# Design review: a nanobody against a Flavobacteriaceae cytochrome c

Target, cytochrome c from Flavobacteriaceae: MSCNSGKKKDQSNVNSEKITISDSPVQKKVSESFKRGEEVFSNFCVTCHLPSGKGIPGNFPPLAGSDWLTDKRTESLRAIKYGLSGPIVVNGENYNNVMAAQGLSDQEVADVMNYISNSWGNTSKKEVTVEDVKALSK

Starting binder, a 117-residue nanobody (VHH): QVQLVESGGGLVQAGGSLRLSCAASGIIFSIYTMAWYRQDPGKQRALVARIAPGGMGKYDDSVKGRFTISRDNAKNTVHLQMNSLKPEDTAVYYCNAELPAYGLDYWGQGTQVTVSS

Co-folded model of the target and the binder:
């Protein structure tokens, strides 16, 4: 079965927040959006991109250390919101799988992008807002 | 060795409840999508419910509101709480574990559920 977003139905059981005692050594730029984004990632993204964000070379592009995420932020948001098809190059490797639209709300797109952009050593200069996602066009 | 072992099936009267369990070993359970399928004799397996690693469940329309899928990532188990059972729910129920990143798809041996009228 290829990775697709699956159609989101409302109900999921949510356990208490993950146990986090220490913060990153510098600044936590996102707090609540990042936490919500981690849950979105676990529900929609992790089975293809893996918990490390490294994906599978040639099949599922890395999110960790991704030049595509850094250099093509708007395109990354668009890919999450609307899906992505066609050839891309990430960190010098070719990818040509389809990432289906995931059925996420604009809030969930913003939240998961904030999680991805601040995980695995990734950093971002500015938090993604719902307004940034609403402004996207195909 | 990957193993998915179902339990909790049996005979129950219509309107009753059963709780199926599936214990997984040999996989990194927390990153798999877990699911329950059911199969009538001579038919293909049909999805009943699935649960993402993050705990989001999805259900076939025929069971929505009556069945609840849950997972315990610390114990490597997935459960199906089946309430308000109908004779149409009679089937062999199979546990499934899927990880698309690696093209992995594992199945249990199944447990019989029989709902008498």
């Amino acid at each position: 079965m290829s990775c697709n977003s699956g159609k989101k139905k409302d109900q999921s059981n949510v356990n208490s927040e993950k146990i986090t005692i220490s913060d990153s050594p510098v600044q936590k730029k996102v707090s609540e959006s990042f936490k919500r984004g981690e849950e979105v990632f676990s529900n929609f993204c992790v089975t293809c991109h893996l918990p490390s964000g490294k994906g599978i070379p040639g099949n599922f592009p890395p999110l960790a250390g991704s030049d595509w995420l850094t250099d093509k932020r708007t395109e990354s948001l668009r890919a999450i919101k609307y899906g992505l098809s066609g050839p891309i190059v990430v960190n010098g490797e070719n990818y040509n799988n389809v990432m289906a639209a995931q059925g996420l709300s604009d809030q969930e797109v913003a939240d998961v992008m904030n999680y991805i952009s601040n995980s695995w050593g990734n950093t971002s200069k500015k938090e993604v807002t719902v307004e940034d996602v609403k402004a996207l066009s195909k | 060795q990957v193993q998915l072992v179902e339990s909790g099936g049996g005979l129950v009267q219509a309107g009753g409840s059963l709780r199926l369990s599936c214990a997984a070993s040999g996989i990194i359970f927390s990153i798999y999508t877990m699911a329950w399928y059911r199969q009538d004799p001579g038919k293909q397996r049909a999805l009943v419910a699935r649960i993402a690693p993050g705990g989001m469940g999805k259900y076939d329309d025929s069971v929505k509101g009556r069945f609840t899928i849950s997972r315990d990532n610390a114990k490597n188990t997935v459960h199906l709480q089946m309430n308000s059972l109908k004779p149409e729910d009679t089937a062999v129920y199979y546990c499934n574990a899927e990880l698309p990143a690696y093209g992995l798809d594992y199945w249990g041996q199944g447990t019989q559920v029989t709902v008498s009228s």

The site is a helical stretch of the target, from Ser42 to Cys48, together with nearby loop residues. The binder's CDR2 lies along the helix, with Gly54, Gly55 and Met56 hydrogen bonding through their backbones to target Asn43. CDR3 covers target Thr47, Cys48, Leu50 and Ile56 and also reaches the target's N-terminus, while Ile31 of CDR1 meets target Pro51. Numbering is sequential along each chain and follows no antibody scheme.

All structures here are computed, and every stated effect on binding comes from calculation rather than experiment. Each variant is built on the incumbent, the best design so far, and compared with it.

## 1. Glycine 57 to phenylalanine

Changing glycine 57 to phenylalanine in CDR2 is predicted to make binding far worse. Gly57 has no lasting contact with the target, and the variant cannot be placed reliably, so contacts do not explain the loss. One possibility is that a side chain here disturbs the conformation of the neighbouring residues that bond to the helix.

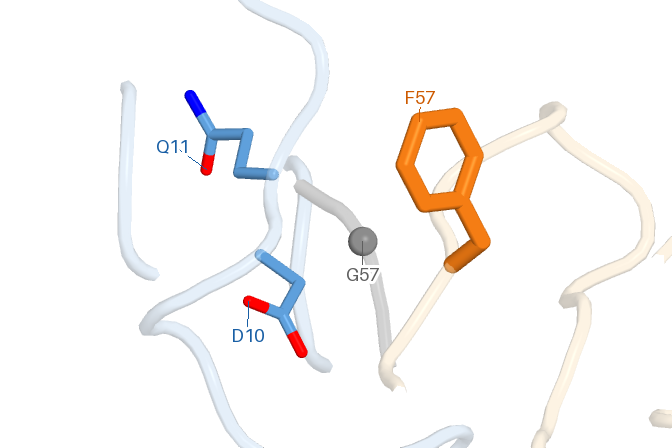
Binder Gly57 to phenylalanine, shown with target Asp10 and Gln11, with the old side chain in gray, the new one in orange and target residues in blue. Only one of the repeated predictions is pictured each time, with dashes for its possible hydrogen bonds; some don't hold up in repeat predictions, and the text doesn't count them.

## 2. Alanine 52 to asparagine

With alanine 52 changed to asparagine, predicted affinity is much lower. The methyl group of this CDR2 residue rests against target Asn43, and the variant has no dependable binding geometry. Although two asparagines can hydrogen bond, the larger, polar side chain may simply lack room between the loop and the helix.

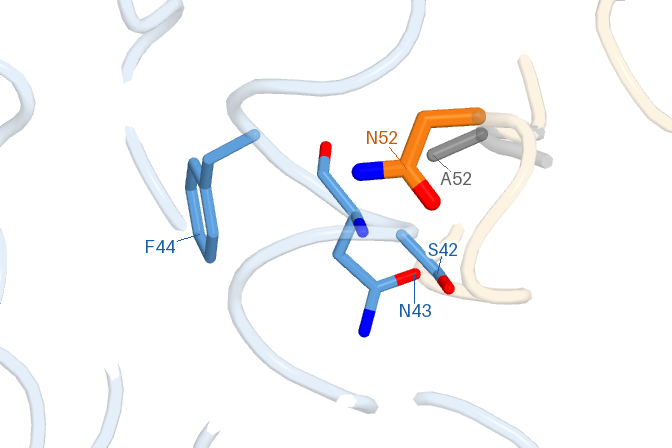
Binder Ala52 to asparagine, laid onto the incumbent's pose with target Ser42, Asn43 and Phe44.

## 3. Isoleucine 31 to leucine, leucine 99 to aspartate

This variant combines isoleucine 31 to leucine in CDR1 with leucine 99 to aspartate in CDR3, and is predicted to bind far worse. In the incumbent, Ile31 lies against target Pro51 and Leu99 against target Thr47. The variant's position on the target is uncertain. Leucine branches differently from isoleucine, and aspartate puts a charge where a hydrocarbon sat, so either could be responsible.

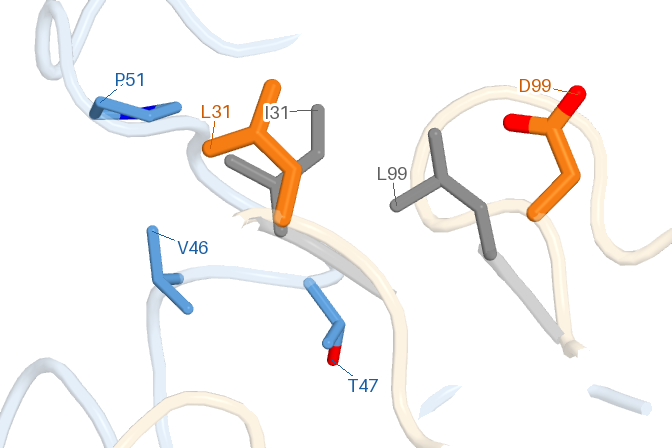
Binder Ile31 to leucine and Leu99 to aspartate, laid onto the incumbent's pose with target Val46, Thr47 and Pro51.

## 4. Tyrosine 102 to aspartate

Tyrosine 102 to aspartate, in CDR3, is expected to hurt binding badly. The tyrosine covers target Leu50 and Ile56, and no convincing complex emerges without it. A short carboxylate is a poor partner for those aliphatic side chains, which suggests that this patch needs a broad, largely nonpolar cover.

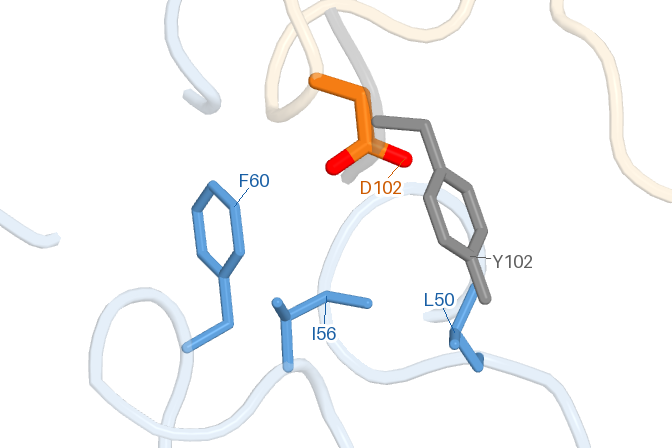
Binder Tyr102 to aspartate, laid onto the incumbent's pose with target Leu50, Ile56 and Phe60.

## 5. Glycine 55 to leucine

Predicted affinity falls steeply when glycine 55 becomes leucine. Gly55 hydrogen bonds to target Asn43 through its backbone, and the variant finds no well-defined placement. Leucine could in principle make the same bond, so the cost more likely comes from added bulk or from losing glycine's freedom to make a tight turn.

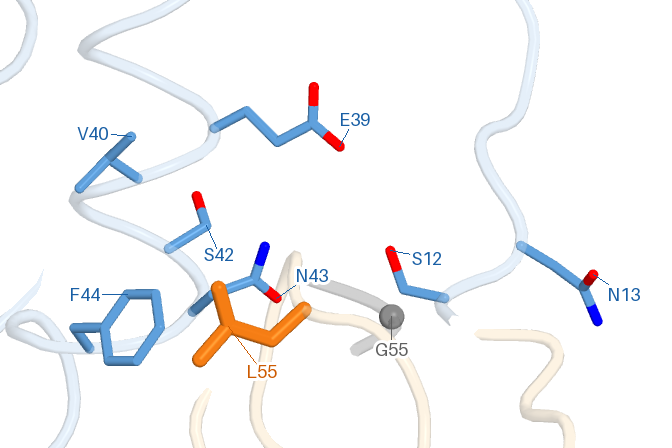
Binder Gly55 to leucine, laid onto the incumbent's pose with target residues including Ser42, Asn43 and Phe44.

## 6. Glycine 57 to serine, leucine 99 to threonine

Together, glycine 57 to serine and leucine 99 to threonine are predicted to bind far worse. Gly57 lies outside the steady interface, Leu99 contacts target Thr47, and the new complex is too uncertain to read. Even serine might constrain CDR2, and threonine offers less nonpolar surface than leucine. Their separate effects are unknown.

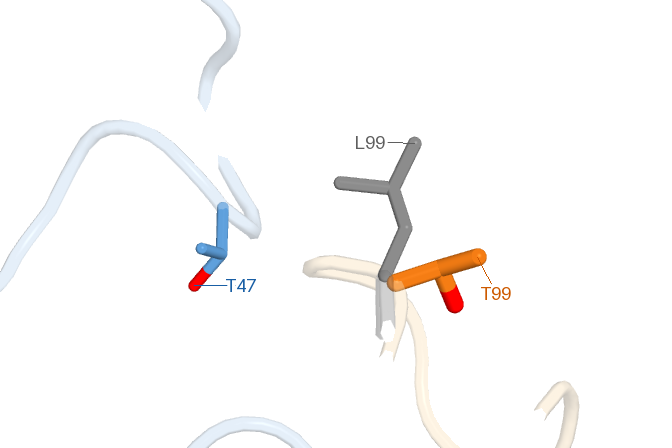
Binder Leu99 to threonine, laid onto the incumbent's pose with target Thr47.

## 7. Lysine 58 to tyrosine, proline 100 to methionine

Lysine 58 to tyrosine in CDR2, paired with proline 100 to methionine in CDR3, gives a much lower predicted affinity. Neither residue at position 58 engages the target consistently. Pro100 touches target Cys3 and Thr47, whereas Met100, in a shifted pose, touches Thr47 and Cys48 and adds a backbone hydrogen bond to Thr47.

These contacts look reasonable and do not account for the loss. The long methionine or the tyrosine may carry a cost that the new bond cannot repay.

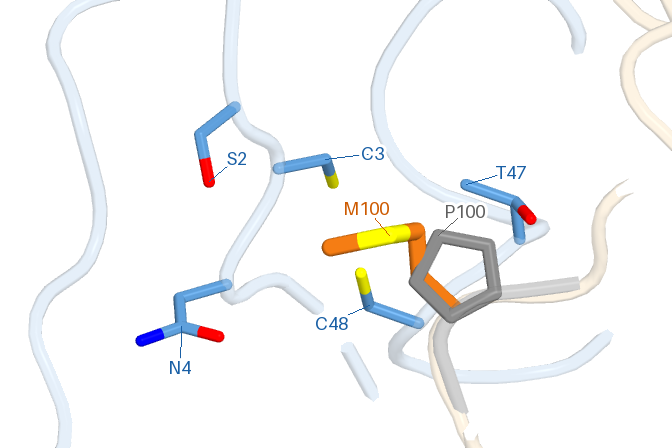
Binder Pro100 to methionine, with the old binder laid onto the new pose and target residues including Cys3, Thr47 and Cys48.

## 8. Glycine 54 to arginine

Replacing glycine 54 with arginine is expected to hurt severely. Gly54 makes a backbone-to-backbone hydrogen bond with target Ser42 and also bonds to Asn43. The variant has no trustworthy pose. Such bonds require the main chain to come very close to the helix, probably leaving little room for a side chain.

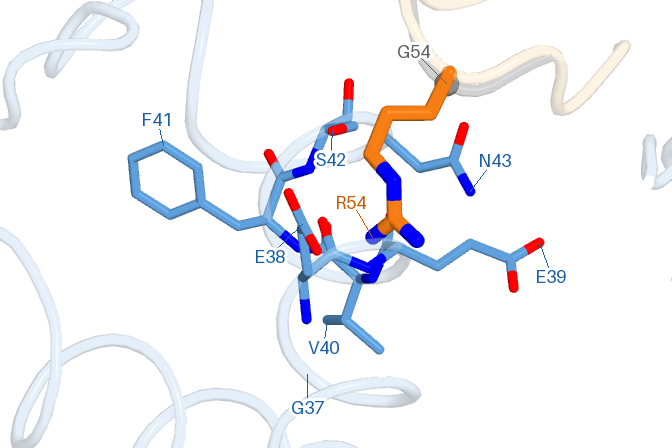
Binder Gly54 to arginine, laid onto the incumbent's pose with target Gly37 through Asn43.

## 9. Glutamate 98 to leucine

Changing glutamate 98 to leucine in CDR3 is predicted to make binding better. Glu98 touches target Met1, while Leu98 has no persistent target contact, so no new interaction explains the gain. Removing a charge near the interface, or steadying the base of CDR3, may be the reason. The Met1 contact appears dispensable, and this variant becomes the incumbent.

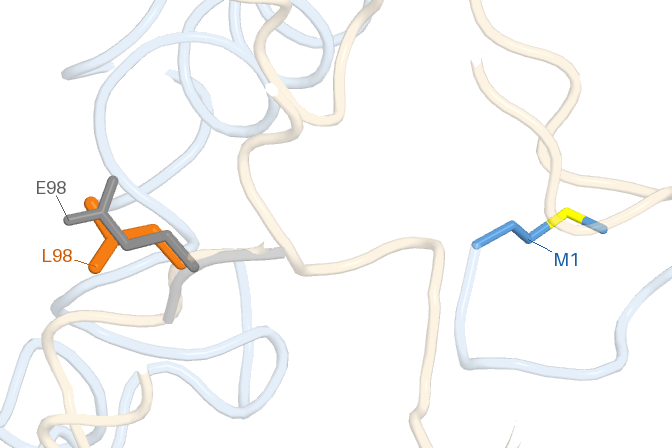
Binder Glu98 to leucine, shown with target Met1.

## 10. Proline 53 to tryptophan

With proline 53 changed to tryptophan, the nanobody is predicted to bind far worse. Pro53 in CDR2 nestles against target Val46 and Thr47, and the variant does not settle convincingly on the target. Tryptophan is also hydrophobic, but its indole is probably too large, and it gives up the backbone restraint that proline supplies.

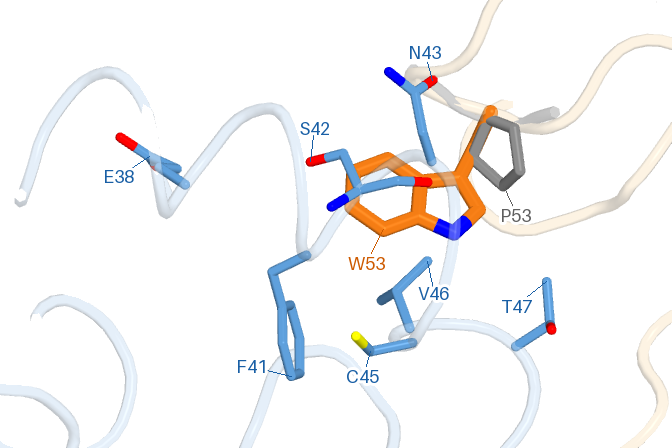
Binder Pro53 to tryptophan, laid onto the incumbent's pose with target residues including Asn43, Val46 and Thr47.

## 11. Glycine 55 to asparagine, methionine 56 to histidine

Predicted affinity is lower for glycine 55 to asparagine combined with methionine 56 to histidine. Both CDR2 positions keep their backbone hydrogen bonds to target Asn43, and His56 lies against Asn43 and Phe44 as methionine does.

Glycine is therefore not essential for the bond at position 55, and the unchanged contacts leave the decline unexplained. Asparagine may strain the turn somewhat, or the polar imidazole may suit Phe44 less well than flexible methionine.

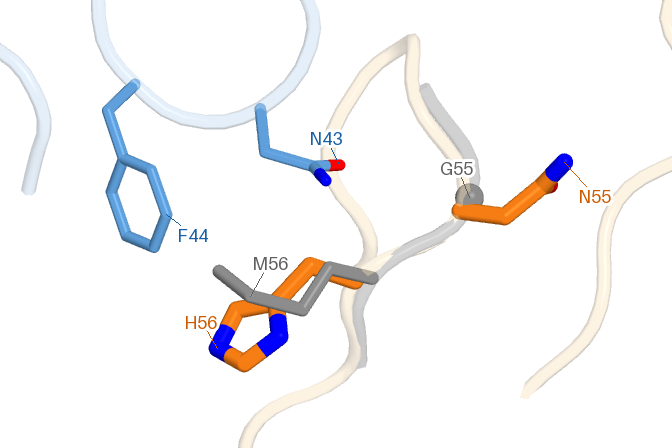
Binder Gly55 to asparagine and Met56 to histidine, with the old binder laid onto the new pose and target Asn43 and Phe44.

## 12. Proline 100 to leucine, tyrosine 102 to glycine

Making both proline 100 to leucine and tyrosine 102 to glycine is expected to hurt greatly. In the incumbent, Pro100 contacts target Thr47 and Tyr102 covers Leu50 and Ile56. No reliable arrangement is found for the variant. Loss of the aromatic ring is a plausible cause, as in variant 4, but leucine's part cannot be separated from it.

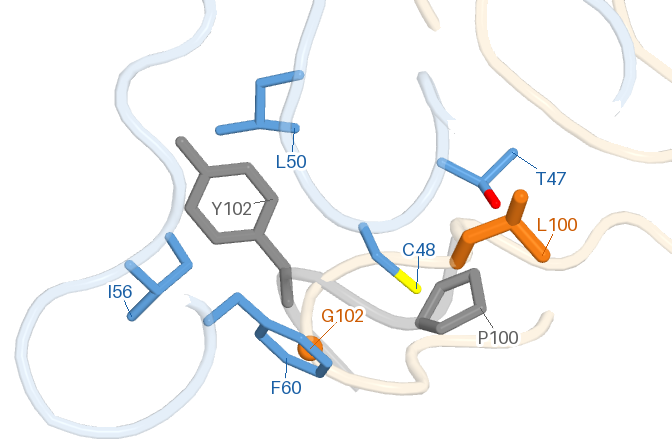
Binder Pro100 to leucine and Tyr102 to glycine, laid onto the incumbent's pose with target Thr47, Cys48, Leu50, Ile56 and Phe60.

## 13. Threonine 33 to isoleucine, proline 100 to valine

This variant carries threonine 33 to isoleucine in CDR1 and proline 100 to valine in CDR3, and is predicted to bind better. Thr33 only grazes target Thr47, whereas Ile33 sits firmly against it. Val100 keeps proline's contact with Thr47, adds a backbone hydrogen bond to it and reaches Cys48. As the pose shifts, binder Ala101 gains target Ile56, and Pro53 loses Thr47.

Isoleucine offers more nonpolar surface to the methyl group of Thr47, and valine has the backbone NH that proline lacks. Yet Met100 makes the same contacts in variant 7, so that bond alone does not ensure a gain. Valine's compact shape may matter, but neither substitution can be credited separately. Both pass into the new incumbent, alongside Leu98.

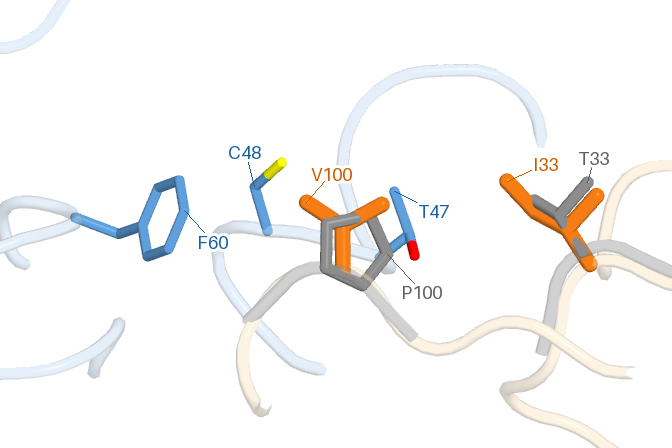
Binder Thr33 to isoleucine and Pro100 to valine, shown with target Thr47, Cys48 and Phe60.

## 14. Isoleucine 33 to lysine, glycine 55 to histidine

Isoleucine 33 to lysine together with glycine 55 to histidine leaves predicted affinity far lower. Lys33 only brushes target Thr47, while His55 retains the backbone bond to Asn43. The pose moves, and hydrogen bonds are lost from binder Gly54 to target Asn43 and from binder Val100 to target Thr47. Weaker packing at position 33, extra bulk at position 55, or both may unseat the loops.

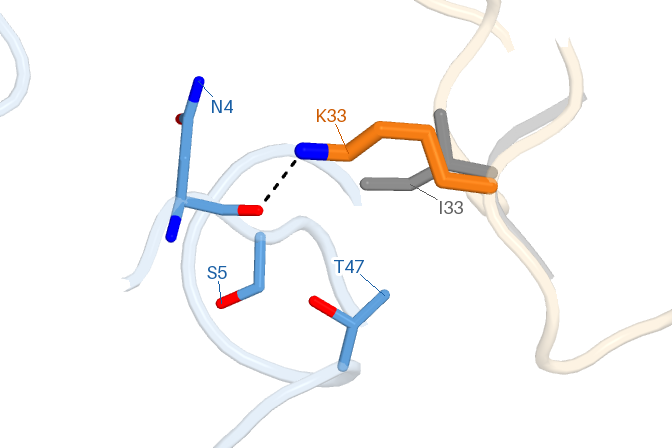
Binder Ile33 to lysine, shown with target Asn4, Ser5 and Thr47.

## 15. Isoleucine 31 to leucine, glycine 54 to aspartate

The pairing of isoleucine 31 to leucine with glycine 54 to aspartate is predicted to bind much worse. Ile31 rests on target Pro51, Gly54 bonds to Ser42 and Asn43, and the variant's placement is unresolved. Since arginine also fares badly at position 54, crowding or backbone strain seems likelier than the sign of the charge. Leu31 is never tested alone, so its share is unknown.

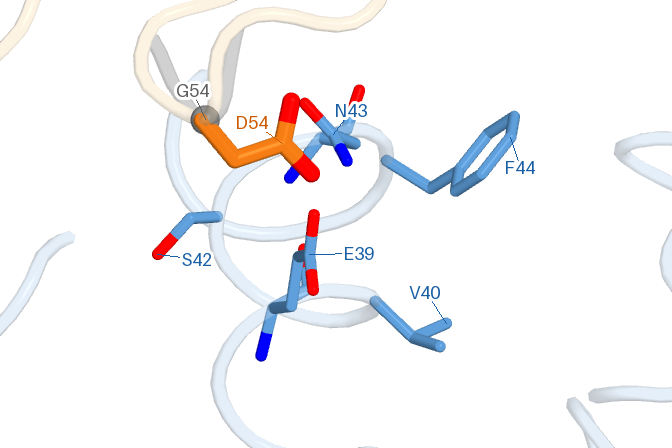
Binder Gly54 to aspartate, laid onto the incumbent's pose with target Glu39, Val40, Ser42, Asn43 and Phe44.

## The resulting design

The best design is variant 13, which differs from the start by threonine 33 to isoleucine, glutamate 98 to leucine and proline 100 to valine. It is predicted to bind far better than the starting nanobody, and its interface is modelled with confidence.

Final sequence: QVQLVESGGGLVQAGGSLRLSCAASGIIFSIYIMAWYRQDPGKQRALVARIAPGGMGKYDDSVKGRFTISRDNAKNTVHLQMNSLKPEDTAVYYCNALLVAYGLDYWGQGTQVTVSS

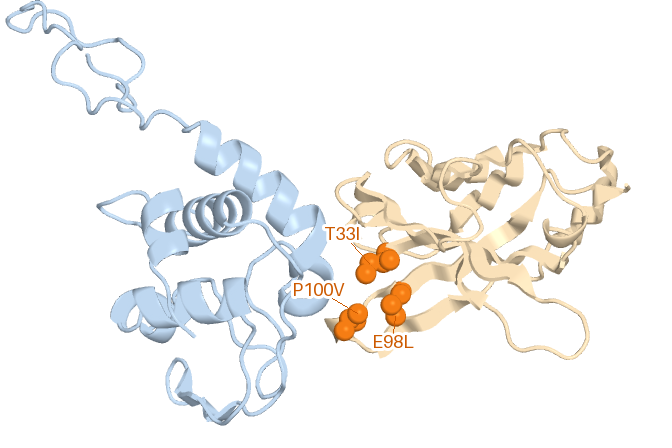
The final complex, with the target in pale blue, the binder in pale orange and side chains that differ from the start as orange spheres.

## What this target wants

Along target Ser42 to Val46, the predictions favor a compact CDR2 that binds largely through its backbone. That means small Ala52, Pro53 against Val46, glycines at 54 and 55, and Met56 beside Phe44. Gly57 is also worth keeping, despite its lack of steady contact.

Around target Thr47 and Cys48, they favor aliphatic side chains from binder Ile33, Leu99 and Val100, with backbone hydrogen bonds to Thr47 from Val100 and Ala101. Leucine is preferred to glutamate at nearby position 98. The target's loops take hydrophobic cover, with binder Ala101 and aromatic Tyr102 on Leu50 and Ile56, and binder Ile31 on Pro51.

The predictions argue against enlarging the small CDR2 residues or removing the ring at position 102. They also discourage charge at positions 33 and 99, although that evidence comes only from paired substitutions.